The surface that this antibody Fv covers on its target, a bacterial lipocalin-like domain-containing protein, is a stretch of β-strands bordered by loops and a short helical turn. Acidic side chains are scattered across it, along with a few nonpolar ones and a glycine-rich loop.

Target sequence: MREIAVDGTWTVTYFFDTDEEETSNFTGYVFTFGSDGTLTAVNGSNTVTGSWAVQDDSSNSSSDDDGNSTDDDDFIITFPVPDTNDFEDLNDDWDIVSVSANKIELTDVSGGNGGTDFLTFEKN

Starting antibody: VH: EVQLVQSGAEVKKPGSSVKVSCKASGYTFTSYFMHWVRQAPGQGLEWIGEIYPGLGMTKYNQKFKDRATLTVDKSTSTAYMELSSLRSEDTAVYYCARAAGRRSFRPFGVWGQGTLVTVSS VL: DIQMTQSPSSVSASVGDRVTITCKASQSIFLFLAWYQQKPGKSPKLLIDKANILQSGVPSRFSDSGSGTDFTLTISSLQPEDFATYFCQQHFKGTYTFGGGTKVEIK

Modelled complex:
Amino acid sequence: MREIAVDGTWTVTYFFDTDEEETSNFTGYVFTFGSDGTLTAVNGSNTVTGSWAVQDDSSNSSSDDDGNSTDDDDFIITFPVPDTNDFEDLNDDWDIVSVSANKIELTDVSGGNGGTDFLTFEKN
Amino acid sequence: EVQLVQSGAEVKKPGSSVKVSCKASGYTFTSYFMHWVRQAPGQGLEWIGEIYPGLGMTKYNQKFKDRATLTVDKSTSTAYMELSSLRSEDTAVYYCARAAGRRSFRPFGVWGQGTLVTVSS
Amino acid sequence: DIQMTQSPSSVSASVGDRVTITCKASQSIFLFLAWYQQKPGKSPKLLIDKANILQSGVPSRFSDSGSGTDFTLTISSLQPEDFATYFCQQHFKGTYTFGGGTKVEIK
Repeated sequence: MREIAVDGTWTVTYFFDTDEEETSNFTGYVFTFGSDGTLTAVNGSNTVTGSWAVQDDSSNSSSDDDGNSTDDDDFIITFPVPDTNDFEDLNDDWDIVSVSANKIELTDVSGGNGGTDFLTFEKN
Repeated sequence: EVQLVQSGAEVKKPGSSVKVSCKASGYTFTSYFMHWVRQAPGQGLEWIGEIYPGLGMTKYNQKFKDRATLTVDKSTSTAYMELSSLRSEDTAVYYCARAAGRRSFRPFGVWGQGTLVTVSS
Repeated sequence: DIQMTQSPSSVSASVGDRVTITCKASQSIFLFLAWYQQKPGKSPKLLIDKANILQSGVPSRFSDSGSGTDFTLTISSLQPEDFATYFCQQHFKGTYTFGGGTKVEIK
């Protein structure tokens, strides 16, 4: 997972926030996942810098191990920006749906009634 | 200006129910989670639950799951918290609070003035 | 649930003193911690959201530090309006949990 993300640059190709698609908020931004944990988004002269991490939830909660390590992984994104900034909407503990050499698909299931958010990065 | 205005104080008998209202203004009501928090006299803060008014999605602190019901009326931009089977230990100030951002798991950026609920025989 | 242990439970201080409040999470919450200020008879007020460092309207004498499990709120020079109760809150996952609070009182 980390090895794939740090290779090259990425674009948000899908972002769905509870009840609205917001992909266009990130048009023109190129994302770099640094091996040092930095996450940098650049659009021309505009730069937004945050952090990212991948955490395997096998850090010893025996109650959350169902035998599929991919289902337990967390993809953490944090941008230190005001709550009115579009990049704040990416701040989350994302669940990993799938990862390939050129595509990272993330989801977040929130609320007891089953609301689901989606975030997809595709490699440039 | 974002504001949350709650209903007035209530005095209730044990075993009854209370329904506290929270009228929101100054923002898009359906786009932010609304939380309910209580504070017993001289005590800390305890999260009761959340509701997303746009879809009616709810999540409850397990302690309150069987007794608390969160609802909204989108036409009046009003959130409600109902707590049933009241006991003396439910005596507290009850707050509504709007999330600081539109997604789940955000801190509480705007708070109502609080509603004192007193449960006594 | 993620448990938040806050200390001290109270502190007596004078105007101009440096006050330090700590909060410990039972597991890593990365940067998903917030601080609230509550004056007597008033609602809590969001003071600091550590994940979102561009909070407006917070005086520069307030600062926070830490990540993972150990977090600190510092008031570098206490002012009369800072006598209040302070709460930490995790908002990482599960339910939202608050620390027990720290009452800052005039000496």

Every structure and binding outcome here was computed rather than measured. Antibody residues are labelled HC (heavy chain) or LC (light chain), and unlabelled residues belong to the target. Numbering runs sequentially along each chain and follows no antibody scheme.

The first step, HC A100L, was predicted to strengthen binding greatly. The starting antibody could not be placed reliably on the target, whereas the variant settled with HC Leu100, in CDR-H3, against Asp83. The longer side chain may have supplied a foothold on that target loop. This variant became the current lead.

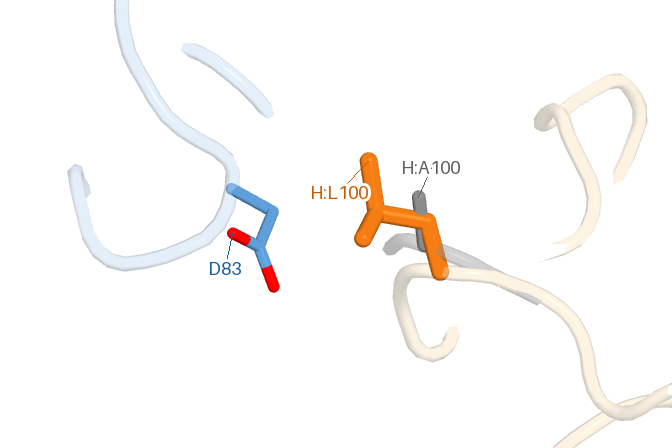
HC A100L beside Asp83, with the old side chain in gray, the new one in orange and the target in blue. Only one of the repeated predictions is pictured each time, with dashes for its possible hydrogen bonds; the text follows the consensus of the predictions, so the two can differ.

LC F30I, in CDR-L1, was predicted to weaken binding and was dropped. The phenylalanine had lain across Ala53, Gln55 and Ile76, while isoleucine reached only Ile76. A broad ring probably covered these strands better than a compact, branched side chain, although salt bridges also shifted elsewhere.

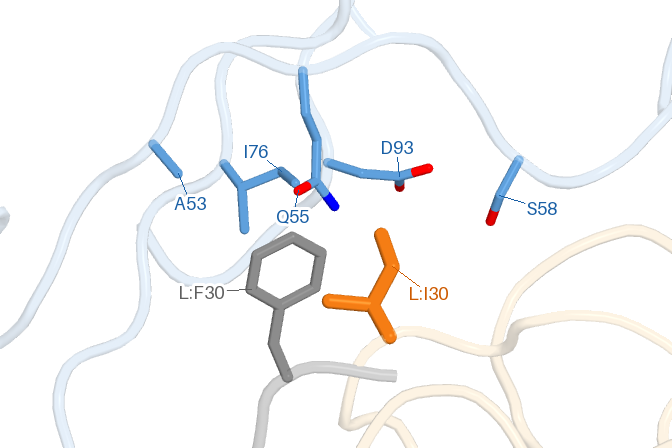
LC F30I with target residues Ala53, Gln55 and Ile76.

The pair HC K59F + R106Y was predicted to destabilize the complex severely, and the current lead stood. HC Lys59 had touched Gly111, and HC Arg106 had formed a salt bridge with Glu88 and hydrogen bonds to the backbone of Glu88 and Asn91. With aromatics in their place, no dependable binding arrangement emerged. Losing the arginine's network is a plausible cause, but neither substitution was tried alone.

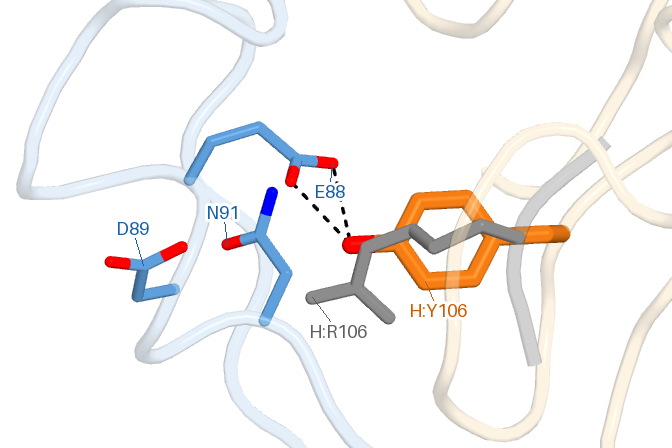
HC R106Y with target residues Glu88, Asp89 and Asn91.

With LC F30Y, predicted binding stayed about the same. Tyrosine kept the packing against Gln55 and Ile76 and added a hydrogen bond to Gln55, but gave up Ala53. Set beside the isoleucine result, this suggests that the ring mattered more than the hydroxyl. The current lead kept its phenylalanine.

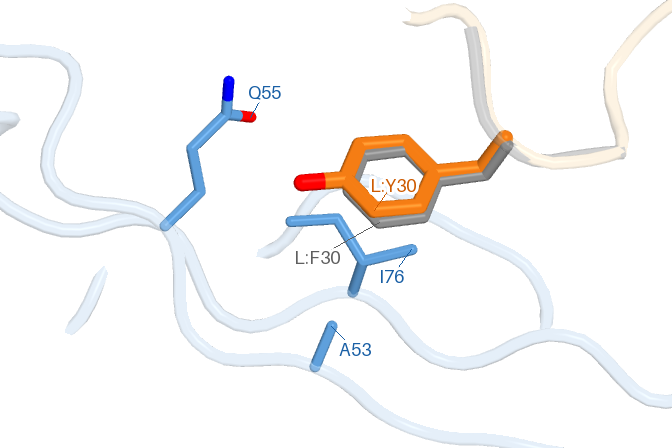
LC F30Y near Ala53, Gln55 and Ile76 of the target.

Next came HC M57L + LC L31I, which was predicted to boost binding. In CDR-H2, HC Leu57 lay along Asn113, Gly114 and Gly115, as methionine had. In CDR-L1, LC Ile31 kept the contact with Thr78 and also reached Pro80. Reshaping these nonpolar side chains may have improved the fit, though the gain cannot be assigned to either one. Both were carried forward.

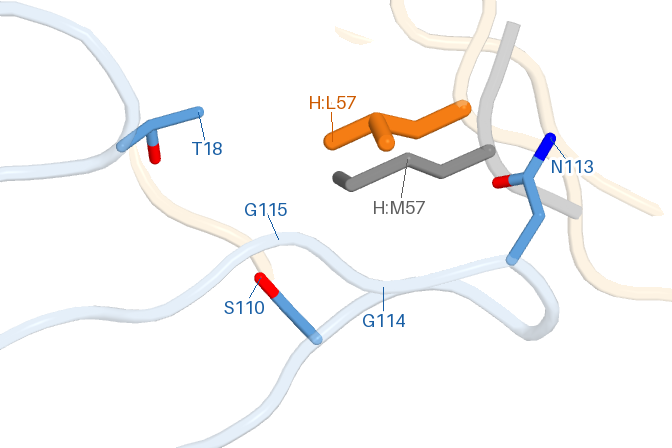
HC M57L alongside target residues Asn113, Gly114 and Gly115.

At the same positions, HC L57H + LC I31W was predicted to diminish binding sharply and was set aside. Histidine hydrogen-bonded to the backbone of Asn113 and Gly115, but its neighbours HC Gly56 and HC Thr58 lost backbone hydrogen bonds to Asn113 and Gly112, respectively. Tryptophan kept Thr78 and exchanged Pro80 for Ser51 and Ile76. The rings may have made their new contacts at the expense of a better existing fit.

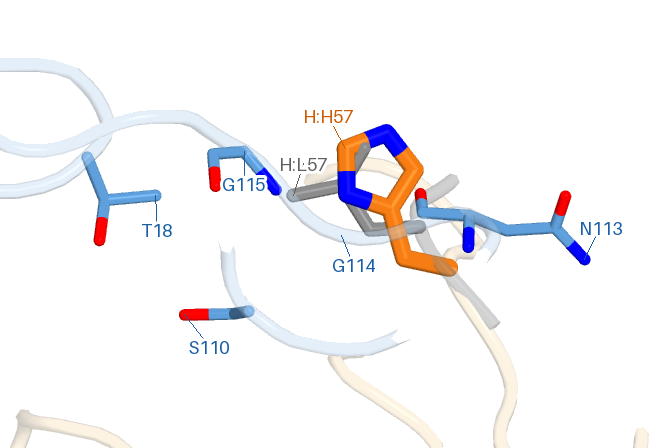
HC L57H with the target's Asn113, Gly114 and Gly115.

HC F105K was predicted to stabilize the complex. Phenylalanine at this CDR-H3 position had made no lasting contact with the target, whereas lysine formed salt bridges with Asp92, Asp93 and Asp108. A positive charge on a flexible chain is a natural partner for clustered carboxylates, which likely explains the gain. The substitution joined the current lead.

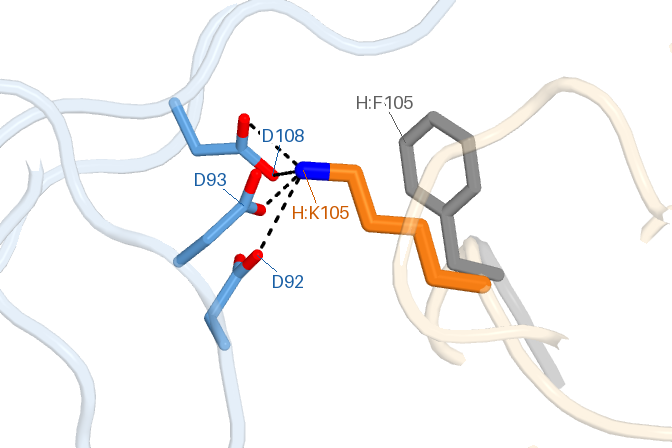
HC F105K with target residues Asp92, Asp93 and Asp108.

Combining HC L55D + LC F30Y was predicted to weaken binding markedly, so neither was kept. HC Leu55 had rested on Thr18 and Asp19, but aspartate only grazed Gly115. The tyrosine held on to Ile76 and traded Gln55 for Ala53. Since LC F30Y had been roughly neutral in an earlier background, suspicion falls on the aspartate, which removed nonpolar packing and may have been repelled by Asp19.

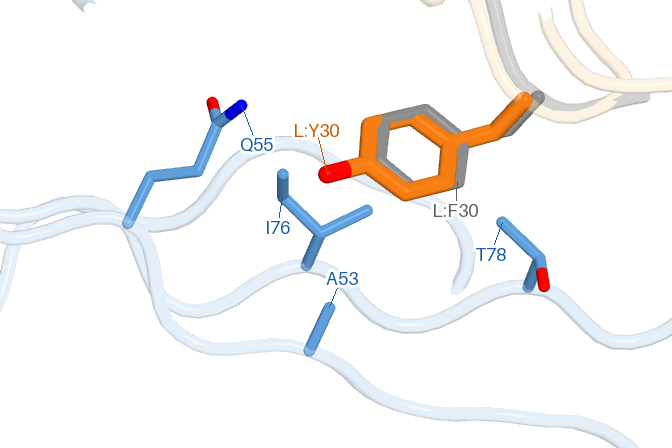
LC F30Y shown with Ala53, Gln55, Ile76 and Thr78 of the target.

HC L100H was predicted to destabilize the complex substantially, and leucine stayed. Histidine still lay against Asp83 and even added a hydrogen bond to it, so the local contacts do not explain the result. Farther away, the light chain lost the LC Ile31 contact with Pro80 and the LC Lys50 hydrogen bond to Val81, hinting at a wider shift.

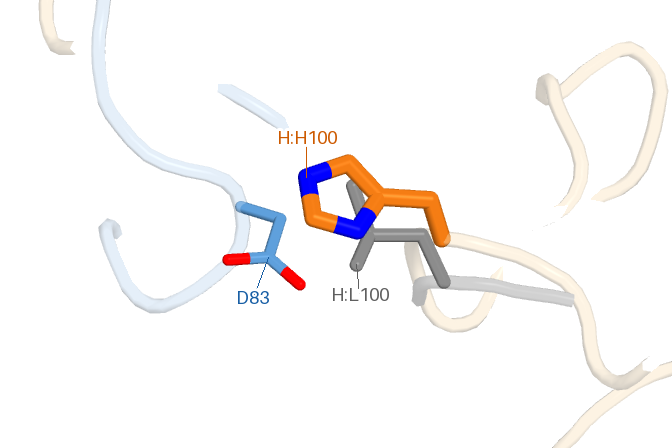
HC L100H next to the target's Asp83.

In CDR-L2, LC K50M was predicted to diminish binding greatly and was not retained. Lysine had packed against Glu88, formed a salt bridge with it and donated a hydrogen bond to the Val81 backbone. Methionine had no persistent partner on the target. It is similar in length but uncharged, so the lysine's amino group was probably what held this position in place.

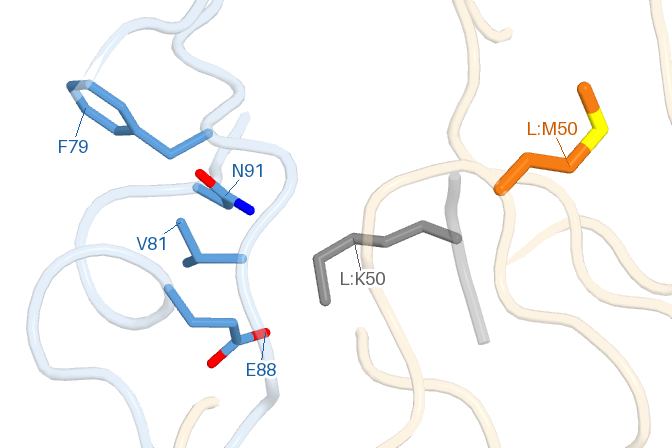
LC K50M with target residues Phe79, Val81, Glu88 and Asn91.

Enlarging a CDR-L3 ring through LC F92W was predicted to weaken binding by a wide margin. Phenylalanine had sat against Ile76 and Asp93. Tryptophan kept Asp93 but touched Asp74 instead of Ile76, exchanging a nonpolar partner for a charged one. The site seemed to suit the smaller ring, which the current lead retained.

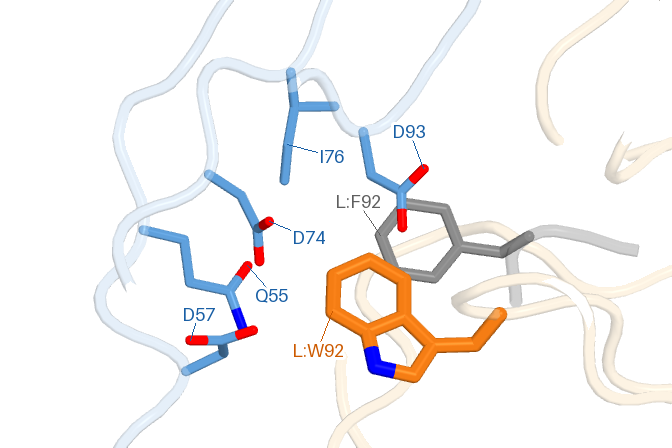
LC F92W near target residues Asp74, Ile76 and Asp93.

The step to LC I53T was predicted to diminish binding and went no further. Isoleucine in CDR-L2 had packed against Val81 and Pro82, while threonine merely brushed these residues and Pro80. The hydrogen bond from LC Lys50 to Val81 also disappeared. A smaller, more polar side chain was presumably a poorer match for this hydrophobic stretch.

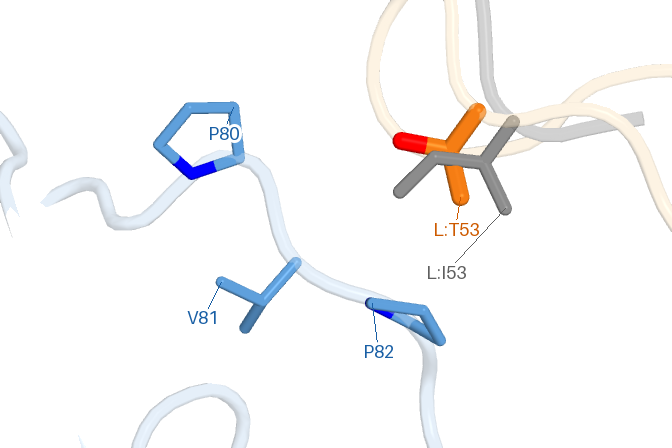
LC I53T beside the target's Pro80, Val81 and Pro82.

HC K105R was predicted to destabilize the complex, leaving lysine in the current lead. Arginine preserved the salt bridges with Asp92 and Asp108 but missed Asp93. Charge alone was apparently not the whole story, and lysine's compact tip may have fitted among the aspartates better than a flat guanidinium group.

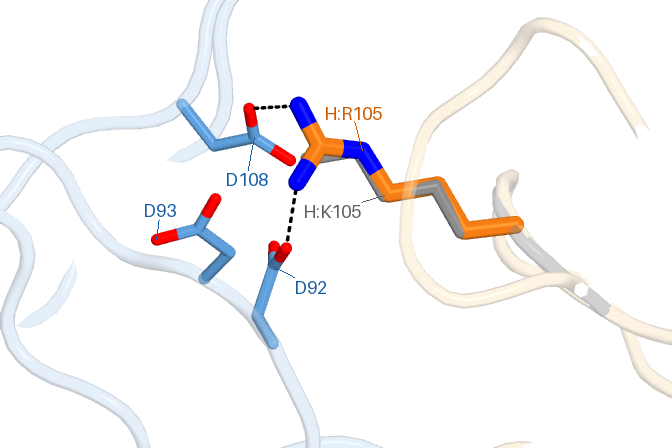
HC K105R with Asp92, Asp93 and Asp108 of the target.

Nearby in CDR-H3, HC R103M was predicted to weaken binding drastically and was discarded. Arginine had formed salt bridges with Asp17, Asp92 and Asp117, hydrogen-bonded to the Asp89 backbone and leaned on Trp94. Methionine touched Phe15, Asp17, Asp89 and Asp117 but offered none of the polar bonds. Filling this acidic site without balancing its charge was probably the cost.

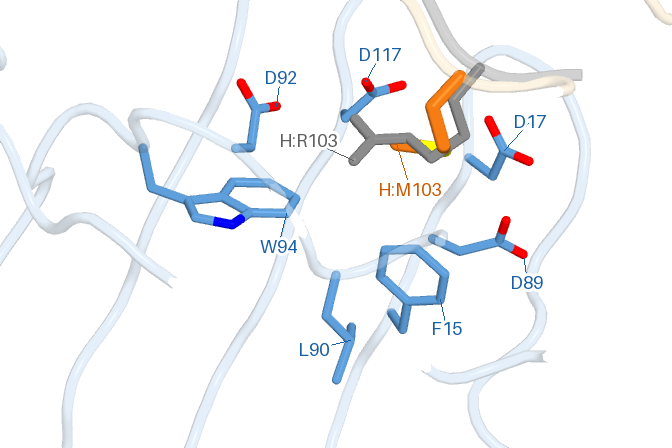
HC R103M among target residues Phe15, Asp17, Asp89, Asp92, Trp94 and Asp117.

LC A51W was predicted to diminish binding steeply, and the current lead was unchanged. The small CDR-L2 alanine had tucked against Pro80, whereas tryptophan lay on Asn91. LC Ile31 also lost Pro80, and LC Lys50 lost its hydrogen bond to Val81, suggesting that the bulky ring pushed the light chain off this loop.

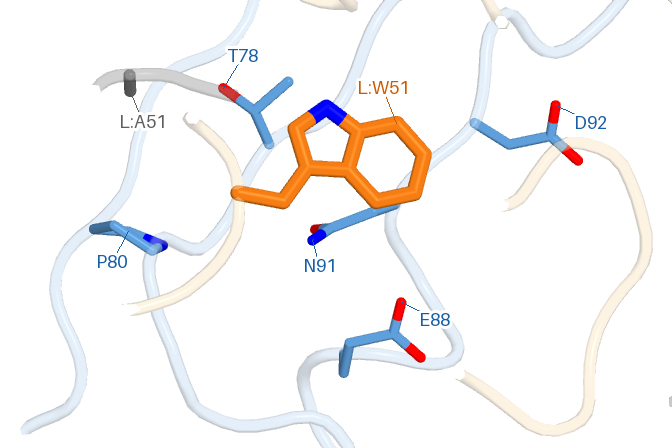
LC A51W, with the old binder laid onto the new pose, near target residues Thr78, Pro80, Glu88 and Asn91.

The best design overall carried HC M57L + HC A100L + HC F105K + LC L31I. Its interface was modelled with confidence, and it was predicted to bind far more strongly than the starting antibody.

Final antibody: VH: EVQLVQSGAEVKKPGSSVKVSCKASGYTFTSYFMHWVRQAPGQGLEWIGEIYPGLGLTKYNQKFKDRATLTVDKSTSTAYMELSSLRSEDTAVYYCARALGRRSKRPFGVWGQGTLVTVSS VL: DIQMTQSPSSVSASVGDRVTITCKASQSIFIFLAWYQQKPGKSPKLLIDKANILQSGVPSRFSDSGSGTDFTLTISSLQPEDFATYFCQQHFKGTYTFGGGTKVEIK

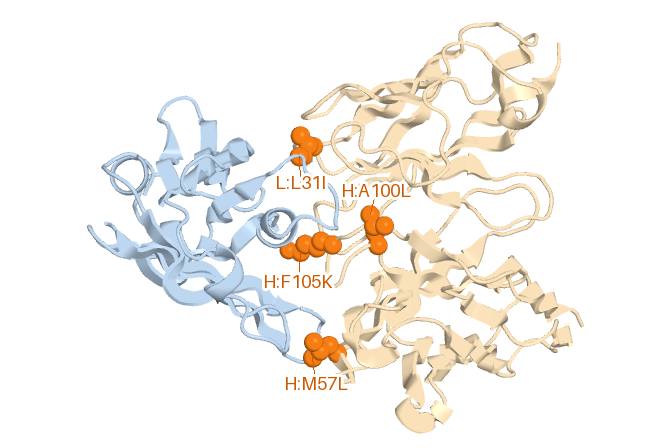
The whole final complex, with the target in pale blue, the binder in pale orange and the side chains that differ from the start as orange spheres.

Against this target, the predictions favored well-placed positive charges: HC Arg103 among Asp17, Asp92 and Asp117, lysine in preference to arginine at HC position 105 for Asp92, Asp93 and Asp108, and LC Lys50, probably with HC Arg106, at Glu88. Around these they favored nonpolar side chains of the appropriate size. That meant HC Leu100 at Asp83, a phenylalanine or tyrosine ring at LC position 30 and LC Phe92 at Ile76, and LC Ala51 and LC Ile53 along the loop from Pro80 to Pro82. Paired substitutions gave less direct support for aliphatic residues at HC positions 55 and 57 and LC position 31, and for preserving the backbone hydrogen bonds from CDR-H2 to Gly112 and Asn113.

The predictions argued against neutralizing the positive anchors, replacing the aliphatic contacts with polar groups, crowding the light-chain loops with tryptophan and, more tentatively, placing an acid near Asp19.